# Reading a minibinder interface, substitution by substitution

The target is putative N-acetylmannosamine-6-phosphate 2-epimerase 2 from Salmonella typhimurium: MSLLEQLDKNIAASGGLIVSCQPVPGSPLDKPEIVAAMALAAEQAGAVAVRIEGIDNLRMTRSLVSVPIIGIIKRDLDESPVRITPFLDDVDALAQAGAAIIAVDGTARQRPVAVEALLARIHHHHLLAMADCSSVDDGLACQRLGADIIGTTMSGYTTPDTPEEPDLPLVKALHDAGCRVIAEGRYNSPALAAEAIRYGAWAVTVGSAITRLEHICGWYNDALKKAAS

The starting design is a helical minibinder of 75 residues: MSEAARELLAALRRIYERFYYDDDDDKDAQIFLLRAKYAGTEFAPRLREFREAFKKSDRAFREALKAYIEELASQ

This is the structural model for those sequences.
């Protein structure tokens, strides 16, 4: 049974939750052993996959979980807004560390290595390629170039104004165009995540709303402060 | 304050107000766009400092935002 067939089966059985286990940078929780524990807890709670950033985190997580790992490496580049898995060496490192799926920025923004080259390198390792996209045009271009999975991860992040709501219309448009869609970005409640499924998502990735304790505390503090004013 | 300073202040305030709701990729992309928009202006040195604060920690970045917002608002 192929990985995609295994994921299809597990999504049907458990609902299609993917957890992005990325603590706040500089947090006391930003340690490989804690990232791996979060991923194991997510697996035990029914997540069908986990999304992990960085080689040390990925290796530690791989030692603990049985679910597929979506691997990324985040970089801060001087001359490109692209952050997610920008280099061929990143792809190679993620493959060697045990990623089953590698996600790359699939947007049309200026970048050091073309998306086509990254996708081809992922397939050279016999892994699934995921493209994190911001629009239907990005998604269709990446699918044509060989991406197995299209993510809505970059929606709202390529312009100066980030919307407060998740991009459900993008999920529907990509689904209607024949893409295998993982909805990600601003799915900050179970109800919003469920809407992504109704709009045609194959699975939904939730990060901050599950794994970023400090940010979740901030949401509660903001609400309490407003109620007291 | 100048129109440019007013626009920058509004953008920084939105990032700060959304700090716990927007993802790291969101905030990094917004800072990159601001650095590009204000390149070569009097604002560029302080905007470059956000990149270093962002790399250091979430707390350092948030405090840098607050400090620059207060500085601009006092003009």
């Amino acid at each position: 049974m192929s990985l995609l067939e295994q994921l299809d089966k597990n999504i049907a059985a458990s609902g299609g939750l993917i957890v992005s286990c990325q603590p706040v940078p500089g947090s006391p929780l930003d340690k490989p052993e804690i990232v791996a524990a979060m991923a194991l807890a997510a697996e035990q709670a029914g997540a069908v996959a986990v999304r992990i950033e960085g080689i040390d985190n990925l290796r530690m997580t791989r030692s603990l979980v049985s679910v597929p790992i979506i691997g990324i490496i985040k970089r801060d580049l001087d001359e490109s807004p692209v952050r997610i898995t920008p280099f061929l060496d990143d792809v190679d490192a993620l493959a060697q560390a045990g990623a089953a799926i590698i996600a790359v920025d699939g947007t049309a923004r200026q970048r050091p290595v073309a998306v086509e080259a990254l996708l081809a390198r992922i397939h050279h390792h016999h892994l699934l390629a995921m493209a994190d996209c911001s629009s239907v045009d990005d998604g269709l271009a990446c699918q044509r170039l060989g991406a197995d999975i299209i993510g809505t991860t970059m929606s709202g992040y390529t312009t100066p104004d980030t919307p407060e709501e998740p991009d459900l219309p993008l999920v529907k448009a990509l689904h209607d165009a024949g893409c295998r869609v993982i909805a990600e970005g601003r799915y900050n409640s179970p109800a919003l995540a469920a809407e992504a499924i109704r709009y045609g998502a194959w699975a939904v990735t939730v990060g901050s709303a599950i794994t970023r304790l400090e940010h979740i505390c901030g949401w509660y503090n903001d609400a309490l402060k407003k109620a007291a004013s | 304050m100048s129109e440019a300073a007013r626009e920058l202040l509004a953008a920084l305030r939105r990032i700060y107000e959304r700090f716990y709701y927007d993802d790291d990729d969101d905030k990094d992309a917004q800072i990159f766009l601001l650095r590009a928009k204000y390149a070569g202006t009097e604002f560029a040195p302080r905007l470059r400092e956000f990149r270093e604060a962002f790399k250091k920690s979430d707390r350092a970045f948030r405090e840098a935002l607050k400090a620059y917002i207060e500085e601009l608002a006092s003009q």

The site is built mostly from target loops. One stretch, from K74 to R83, mixes those basic residues with the acids D76, D78 and E79. Another, from Y157 to E164, offers an aromatic ring, threonines and proline. The target's R212, a helix carrying H215, W219 and D222, and a loop around P25 also contribute.

Structures and outcomes alike are computed rather than measured, reflecting how a model judges each variant's interface. Each round alters the working design, the best variant so far.

## Round 1

Changing D to N at position 25 is predicted to be tolerated. The aspartate, in the binder's second helix, forms salt bridges with target K74 and R83. Asparagine is similar in size but uncharged, and the model cannot place it with confidence. The charge appears dispensable, but with no gain the working design keeps D25.

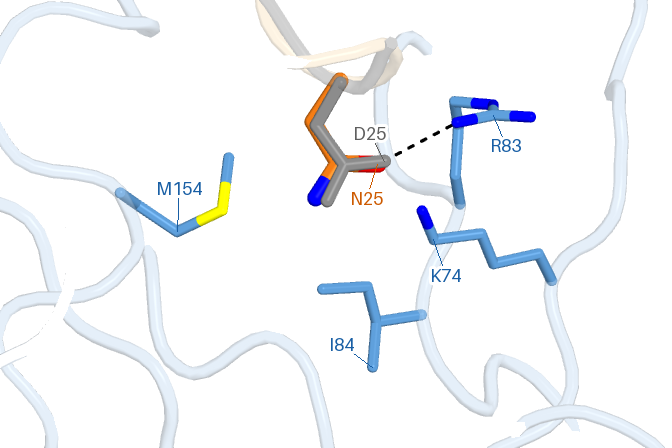
D to N at position 25, with the old side chain gray, the new one orange, and target K74, R83, I84 and M154 blue. Only one of the repeated predictions is pictured each time, with dashes for its possible hydrogen bonds; the discussion ignores those that don't recur across predictions.

## Round 2

Changing D to Q at position 28 is predicted to stabilize the complex greatly. This second-helix aspartate pairs with target R83, but it also sits close to the negative charge of target D76. Glutamine still rests against R83 and carries no charge. Relief from repulsion probably outweighs the lost salt bridge. Q28 is carried forward.

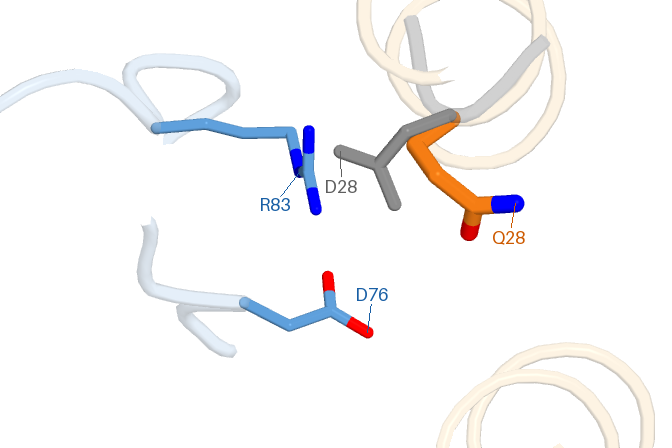
D to Q at position 28, with target D76 and R83.

## Round 3

With D to E at position 58, predicted binding is about the same. In the fourth helix, either acid touches target V24, hydrogen bonds to target H215 and makes a backbone-to-backbone hydrogen bond with target P25. The longer glutamate shifts some packing from P25 to H215, apparently to little effect. D58 stays.

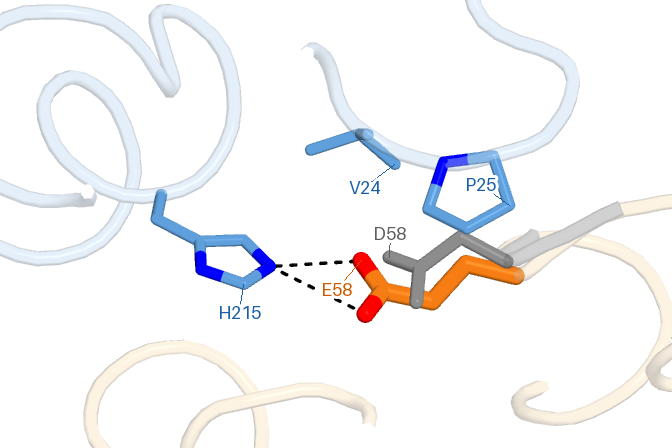
D to E at position 58, with target V24, P25 and H215.

## Round 4

The variant with A to N at position 29 is expected to be a stronger binder. Alanine, in the second helix, hardly reaches target R109 and Y157. Asparagine hydrogen bonds to R109 and to the backbone of Y157, and also lies against that tyrosine. A small amide seems to engage polar groups that a methyl cannot. N29 joins the working design.

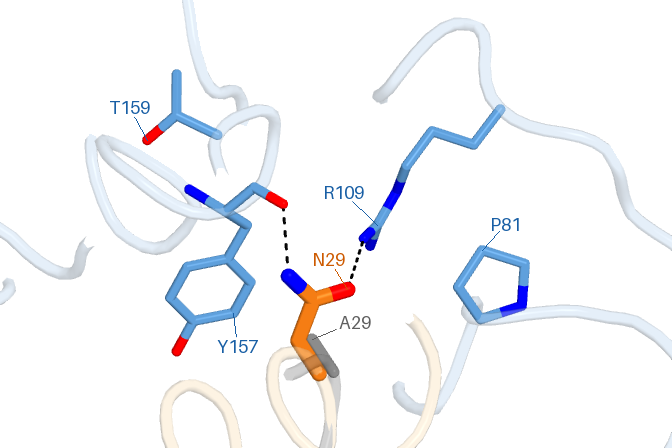
A to N at position 29, with target P81, R109, Y157 and T159.

## Round 5

This round combines D to N at position 25, D to A at position 26 and L to F at position 33, and the set is predicted to be advantageous. All lie in the second helix. N25 replaces salt bridges to target K74 and R83 with a hydrogen bond to R83, while binder D24 picks up salt bridges to those same residues. A26 gives up hydrogen bonding to target Y157 and a salt bridge to target R186, yet stays against Y157 and T162. F33 settles on target P160, which leucine only grazed.

Aromatic rings often sit well against proline, but this round cannot assign credit to any one substitution. All three are kept.

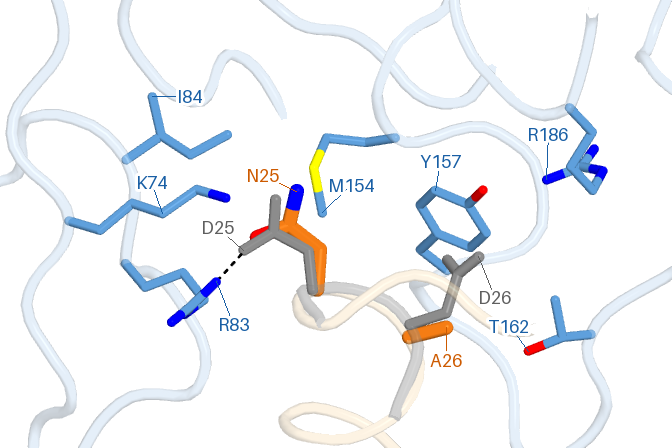
D to N at position 25 and D to A at position 26, with target K74, R83, Y157, T162 and R186.

## Round 6

Substituting Y to Q at position 20 is predicted to be tolerated. Glutamine preserves this first-helix position's contacts with target H215 and G218 and its backbone hydrogen bond to W219. It adds a hydrogen bond to target D222 without evident benefit. The ring seems unnecessary, though the working design retains Y20.

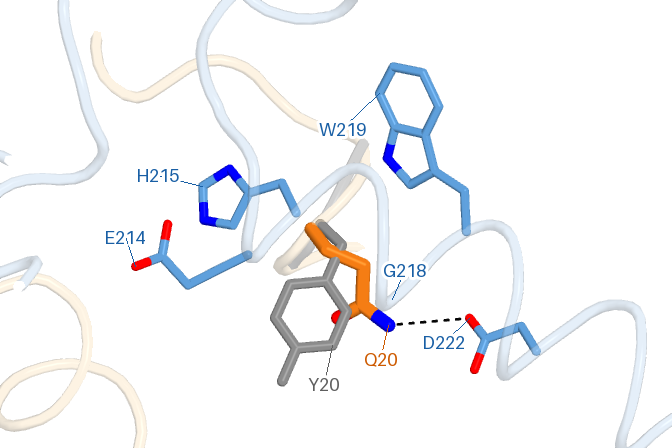
Y to Q at position 20, with target H215, G218, W219 and D222.

## Round 7

Changing R to Y at position 18 is predicted to destabilize the complex. From the first helix, arginine lies along target E164 and forms a salt bridge with it. Tyrosine has no positive charge and makes only glancing contact, so the lost pairing is the likely cause. R18 remains.

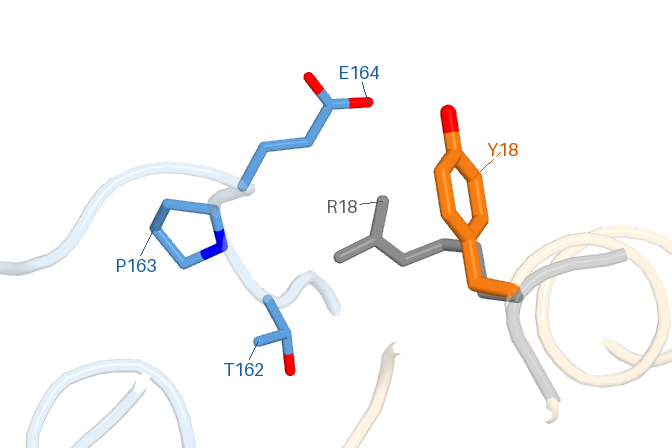
R to Y at position 18, with target T162, P163 and E164.

## Round 8

With D to Q at position 24, the design is expected to be a weaker binder. At the start of the second helix, D24 forms salt bridges with target K74, R83 and R212. Glutamine loses these and leans on target P25 instead. Hydrogen bonds from binder N25 to target R83 and from binder N29 to target R109 also disappear. This basic cluster appears to favor an acid, and D24 stays.

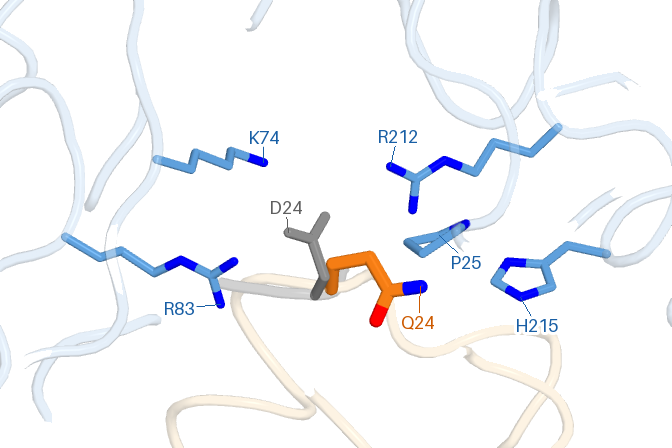
D to Q at position 24, with target P25, K74, R83 and R212.

## Round 9

Together, N to Q at position 29, F to D at position 54 and S to Q at position 57 are predicted to be damaging. Q29 still reaches target R109, but exchanges hydrogen bonds to the target backbone at Y157 and T159 for bonding at P81. In the third helix, D54 replaces a ring resting on target D76 and R83 with a negative charge beside D76. Loop position 57 scarcely meets the target in either form.

The redirected amide and the new repulsion are plausible causes, but neither is isolated. None of the substitutions is kept.

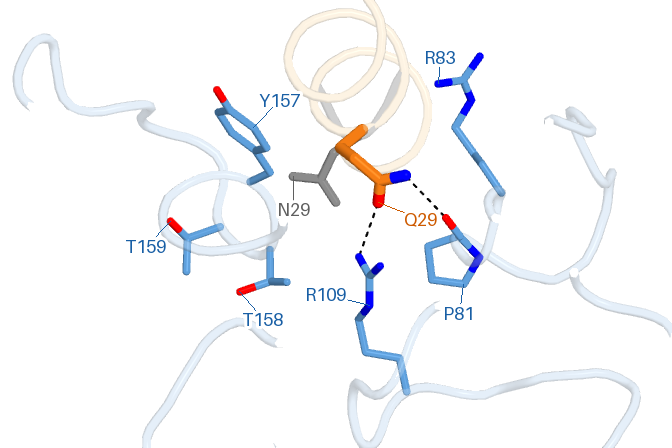
N to Q at position 29, with target P81, R109, Y157 and T159.

## Round 10

Reverting N to D at position 25 is predicted to be neutral. Aspartate regains its salt bridges with target K74 and R83, while binder D24 loses its own to them. The neighboring acids seem to trade partners. This also suggests that the gain in round 5 comes from A26, F33 or their combination. The working design keeps N25.

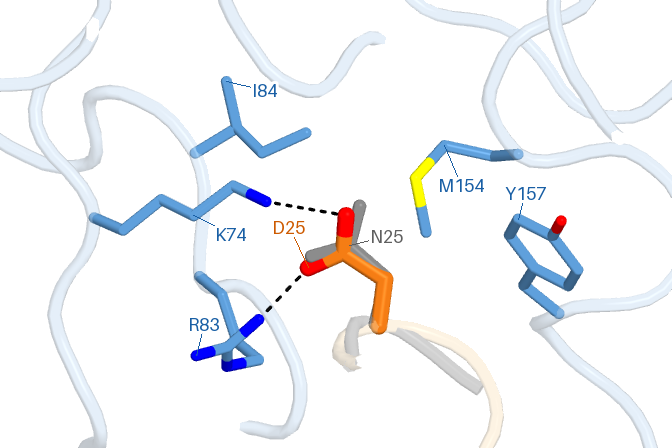
N to D at position 25, with target K74, R83, M154 and Y157.

## Round 11

Changing R to W at position 51 is predicted to stabilize the complex. This third-helix arginine forms a salt bridge with target D78 and a hydrogen bond to the backbone of target D76. Tryptophan instead lies against D76 and hydrogen bonds to D78, and binder R35 gains a bond to the D78 backbone. A neutral ring may suit this loop better than a flexible charged chain, although other contacts shift too. W51 is carried forward.

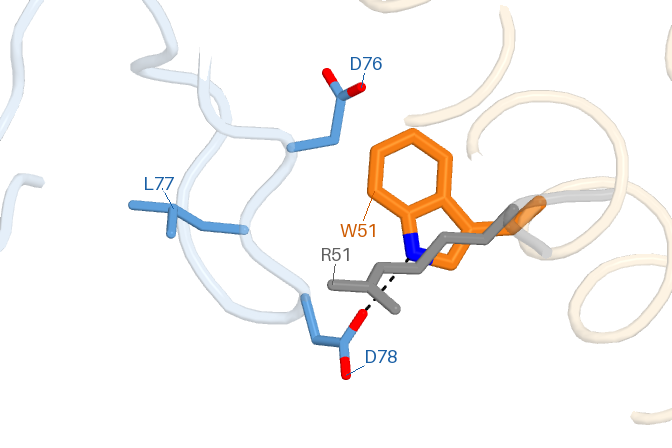
R to W at position 51, with target D76, L77 and D78.

## Round 12

The substitution Y to N at position 20 is predicted to be tolerated. Asparagine keeps the contacts with target H215 and G218 and the backbone hydrogen bond to W219. A bond made through the backbone can survive a change of side chain, which may explain why tyrosine, glutamine and asparagine fare alike. Y20 stays.

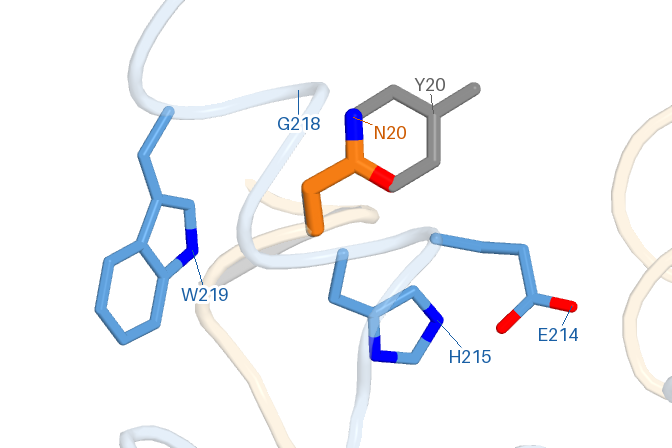
Y to N at position 20, with target E214, H215, G218 and W219.

## Round 13

A variant with N to W at position 29, F to Y at position 33 and W to Y at position 51 is expected to be a weaker binder. W29 covers target T158, T159 and P160 but loses asparagine's hydrogen bonds to that loop's backbone. Y33 touches target P160, whereas phenylalanine also reaches T158 and T159. Y51 stays against target D76, adds contact with L77 and moves its hydrogen bond from D78 to the L77 backbone.

As in round 9, losing N29's bonds may matter, but the accompanying substitutions prevent a firm conclusion. The working design is unchanged.

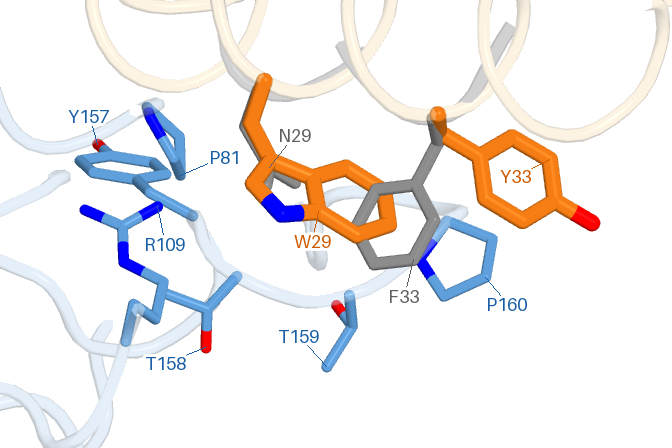
N to W at position 29 and F to Y at position 33, with target Y157, T158, T159 and P160.

## Round 14

With A to K at position 36, the complex is predicted to be about as stable as before. The second-helix alanine has no consistent target contact, while lysine reaches target E79 to form a salt bridge. Such pairs can yield little once the costs of shedding water and ordering a long side chain are paid, as may happen here. A36 is retained.

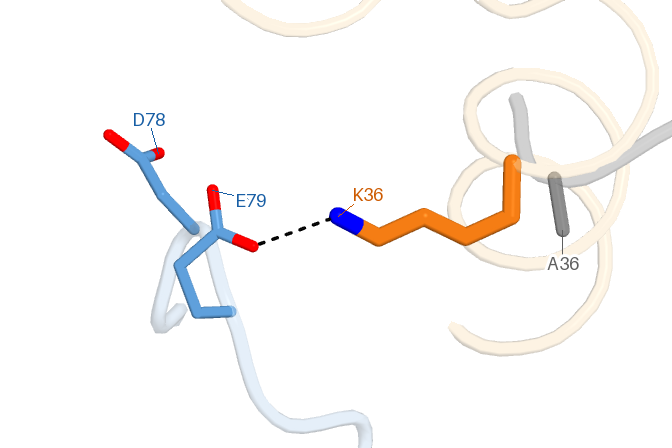
A to K at position 36, with target D78 and E79.

## Round 15

Changing D to G at position 23 is predicted to be tolerated. In the loop before the second helix, aspartate rests against target Y157. Glycine loses that contact and only brushes target R212, suggesting that the side chain contributes little. Binder N29 also loses its bond to the Y157 backbone without evident cost. D23 stays.

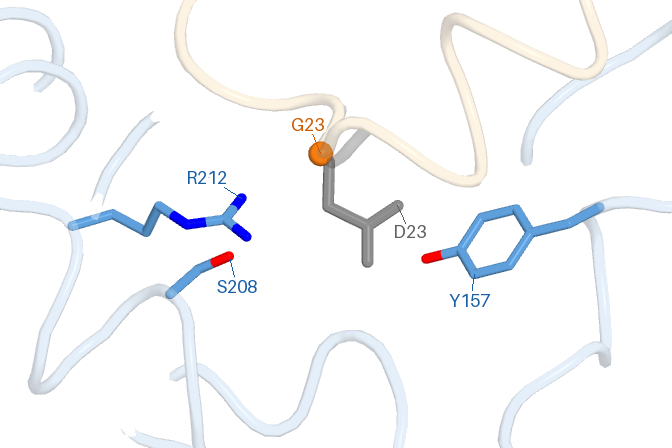
D to G at position 23, with target Y157, S208 and R212.

## Round 16

Reverting Q to D at position 28 is predicted to be severely damaging. Glutamine here lies against target R83 and hydrogen bonds to the backbone of target P81. Aspartate restores the salt bridge with R83, but loses the P81 bond and again puts a negative charge near target D76. Binder W51 also loses its hydrogen bond to target D78. In agreement with round 2, the salt bridge seems not to repay the repulsion. Q28 remains.

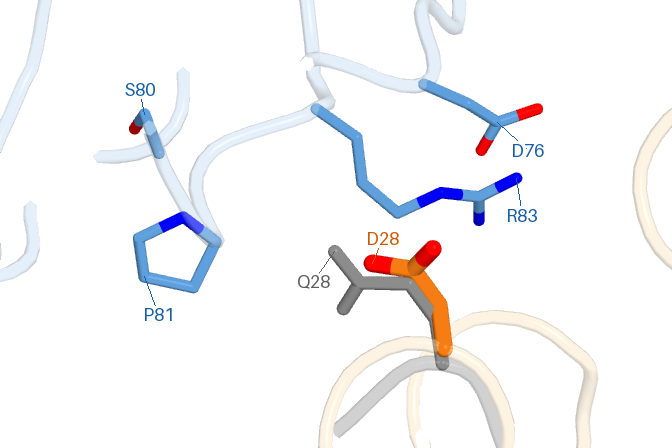
Q to D at position 28, with target D76, S80, P81 and R83.

## Round 17

The variant with W to H at position 51 is expected to bind about equally well. Histidine only skims target L77 and D78, giving up tryptophan's packing and hydrogen bond. The contacts do not explain why this costs so little. The gain in round 11 may owe more to removing arginine than to tryptophan's particular interactions. W51 is kept.

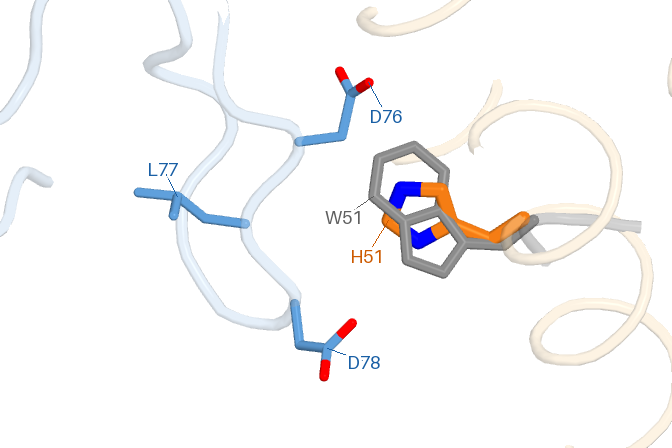
W to H at position 51, with target D76, L77 and D78.

## The final design

The best design overall is the working design from round 11: MSEAARELLAALRRIYERFYYDDDNAKQNQIFFLRAKYAGTEFAPRLREFWEAFKKSDRAFREALKAYIEELASQ

It carries N25, A26, Q28, N29, F33 and W51, and is expected to be a much stronger binder than the start. Its interface is predicted with confidence.

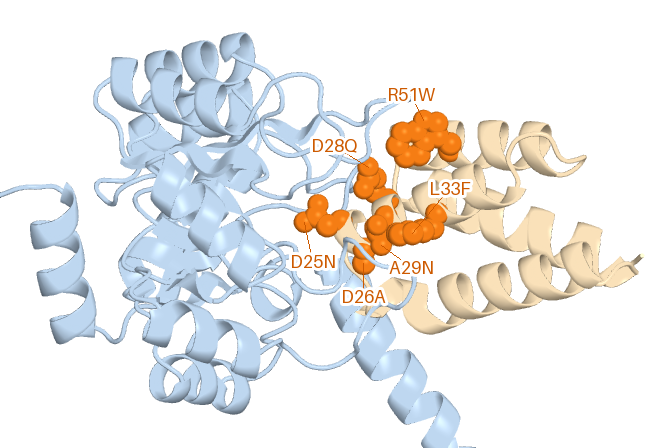
The final complex, with the target pale blue, the binder pale orange and side chains that differ from the start as orange spheres.

## What this target wants from a binder

The predictions favor a second helix that matches the target's mixed charges position by position. The clearest preference is for neutral glutamine over aspartate at binder position 28, between target D76 and R83. They also favor an acid at 24, facing target K74, R83 and R212, and asparagine at 29, bonding to the backbone of the target's Y157 loop. Alanine at 26 and phenylalanine at 33 lie against that loop and are supported only as a pair.

Outside that helix, the predictions favor arginine at 18, opposite target E164, and tryptophan or histidine over arginine at 51. Binder positions 20, 23, 25, 36 and 58 accept the alternatives tried.

The predictions argue against aspartate at 28 and against removing the charges at 18 or 24. Larger side chains at 29 and an acid at 54, again near target D76, are also suspect, though they are tested only in combination. An added salt bridge or hydrogen bond does not by itself improve predicted binding, so judge each one alongside the charges around it.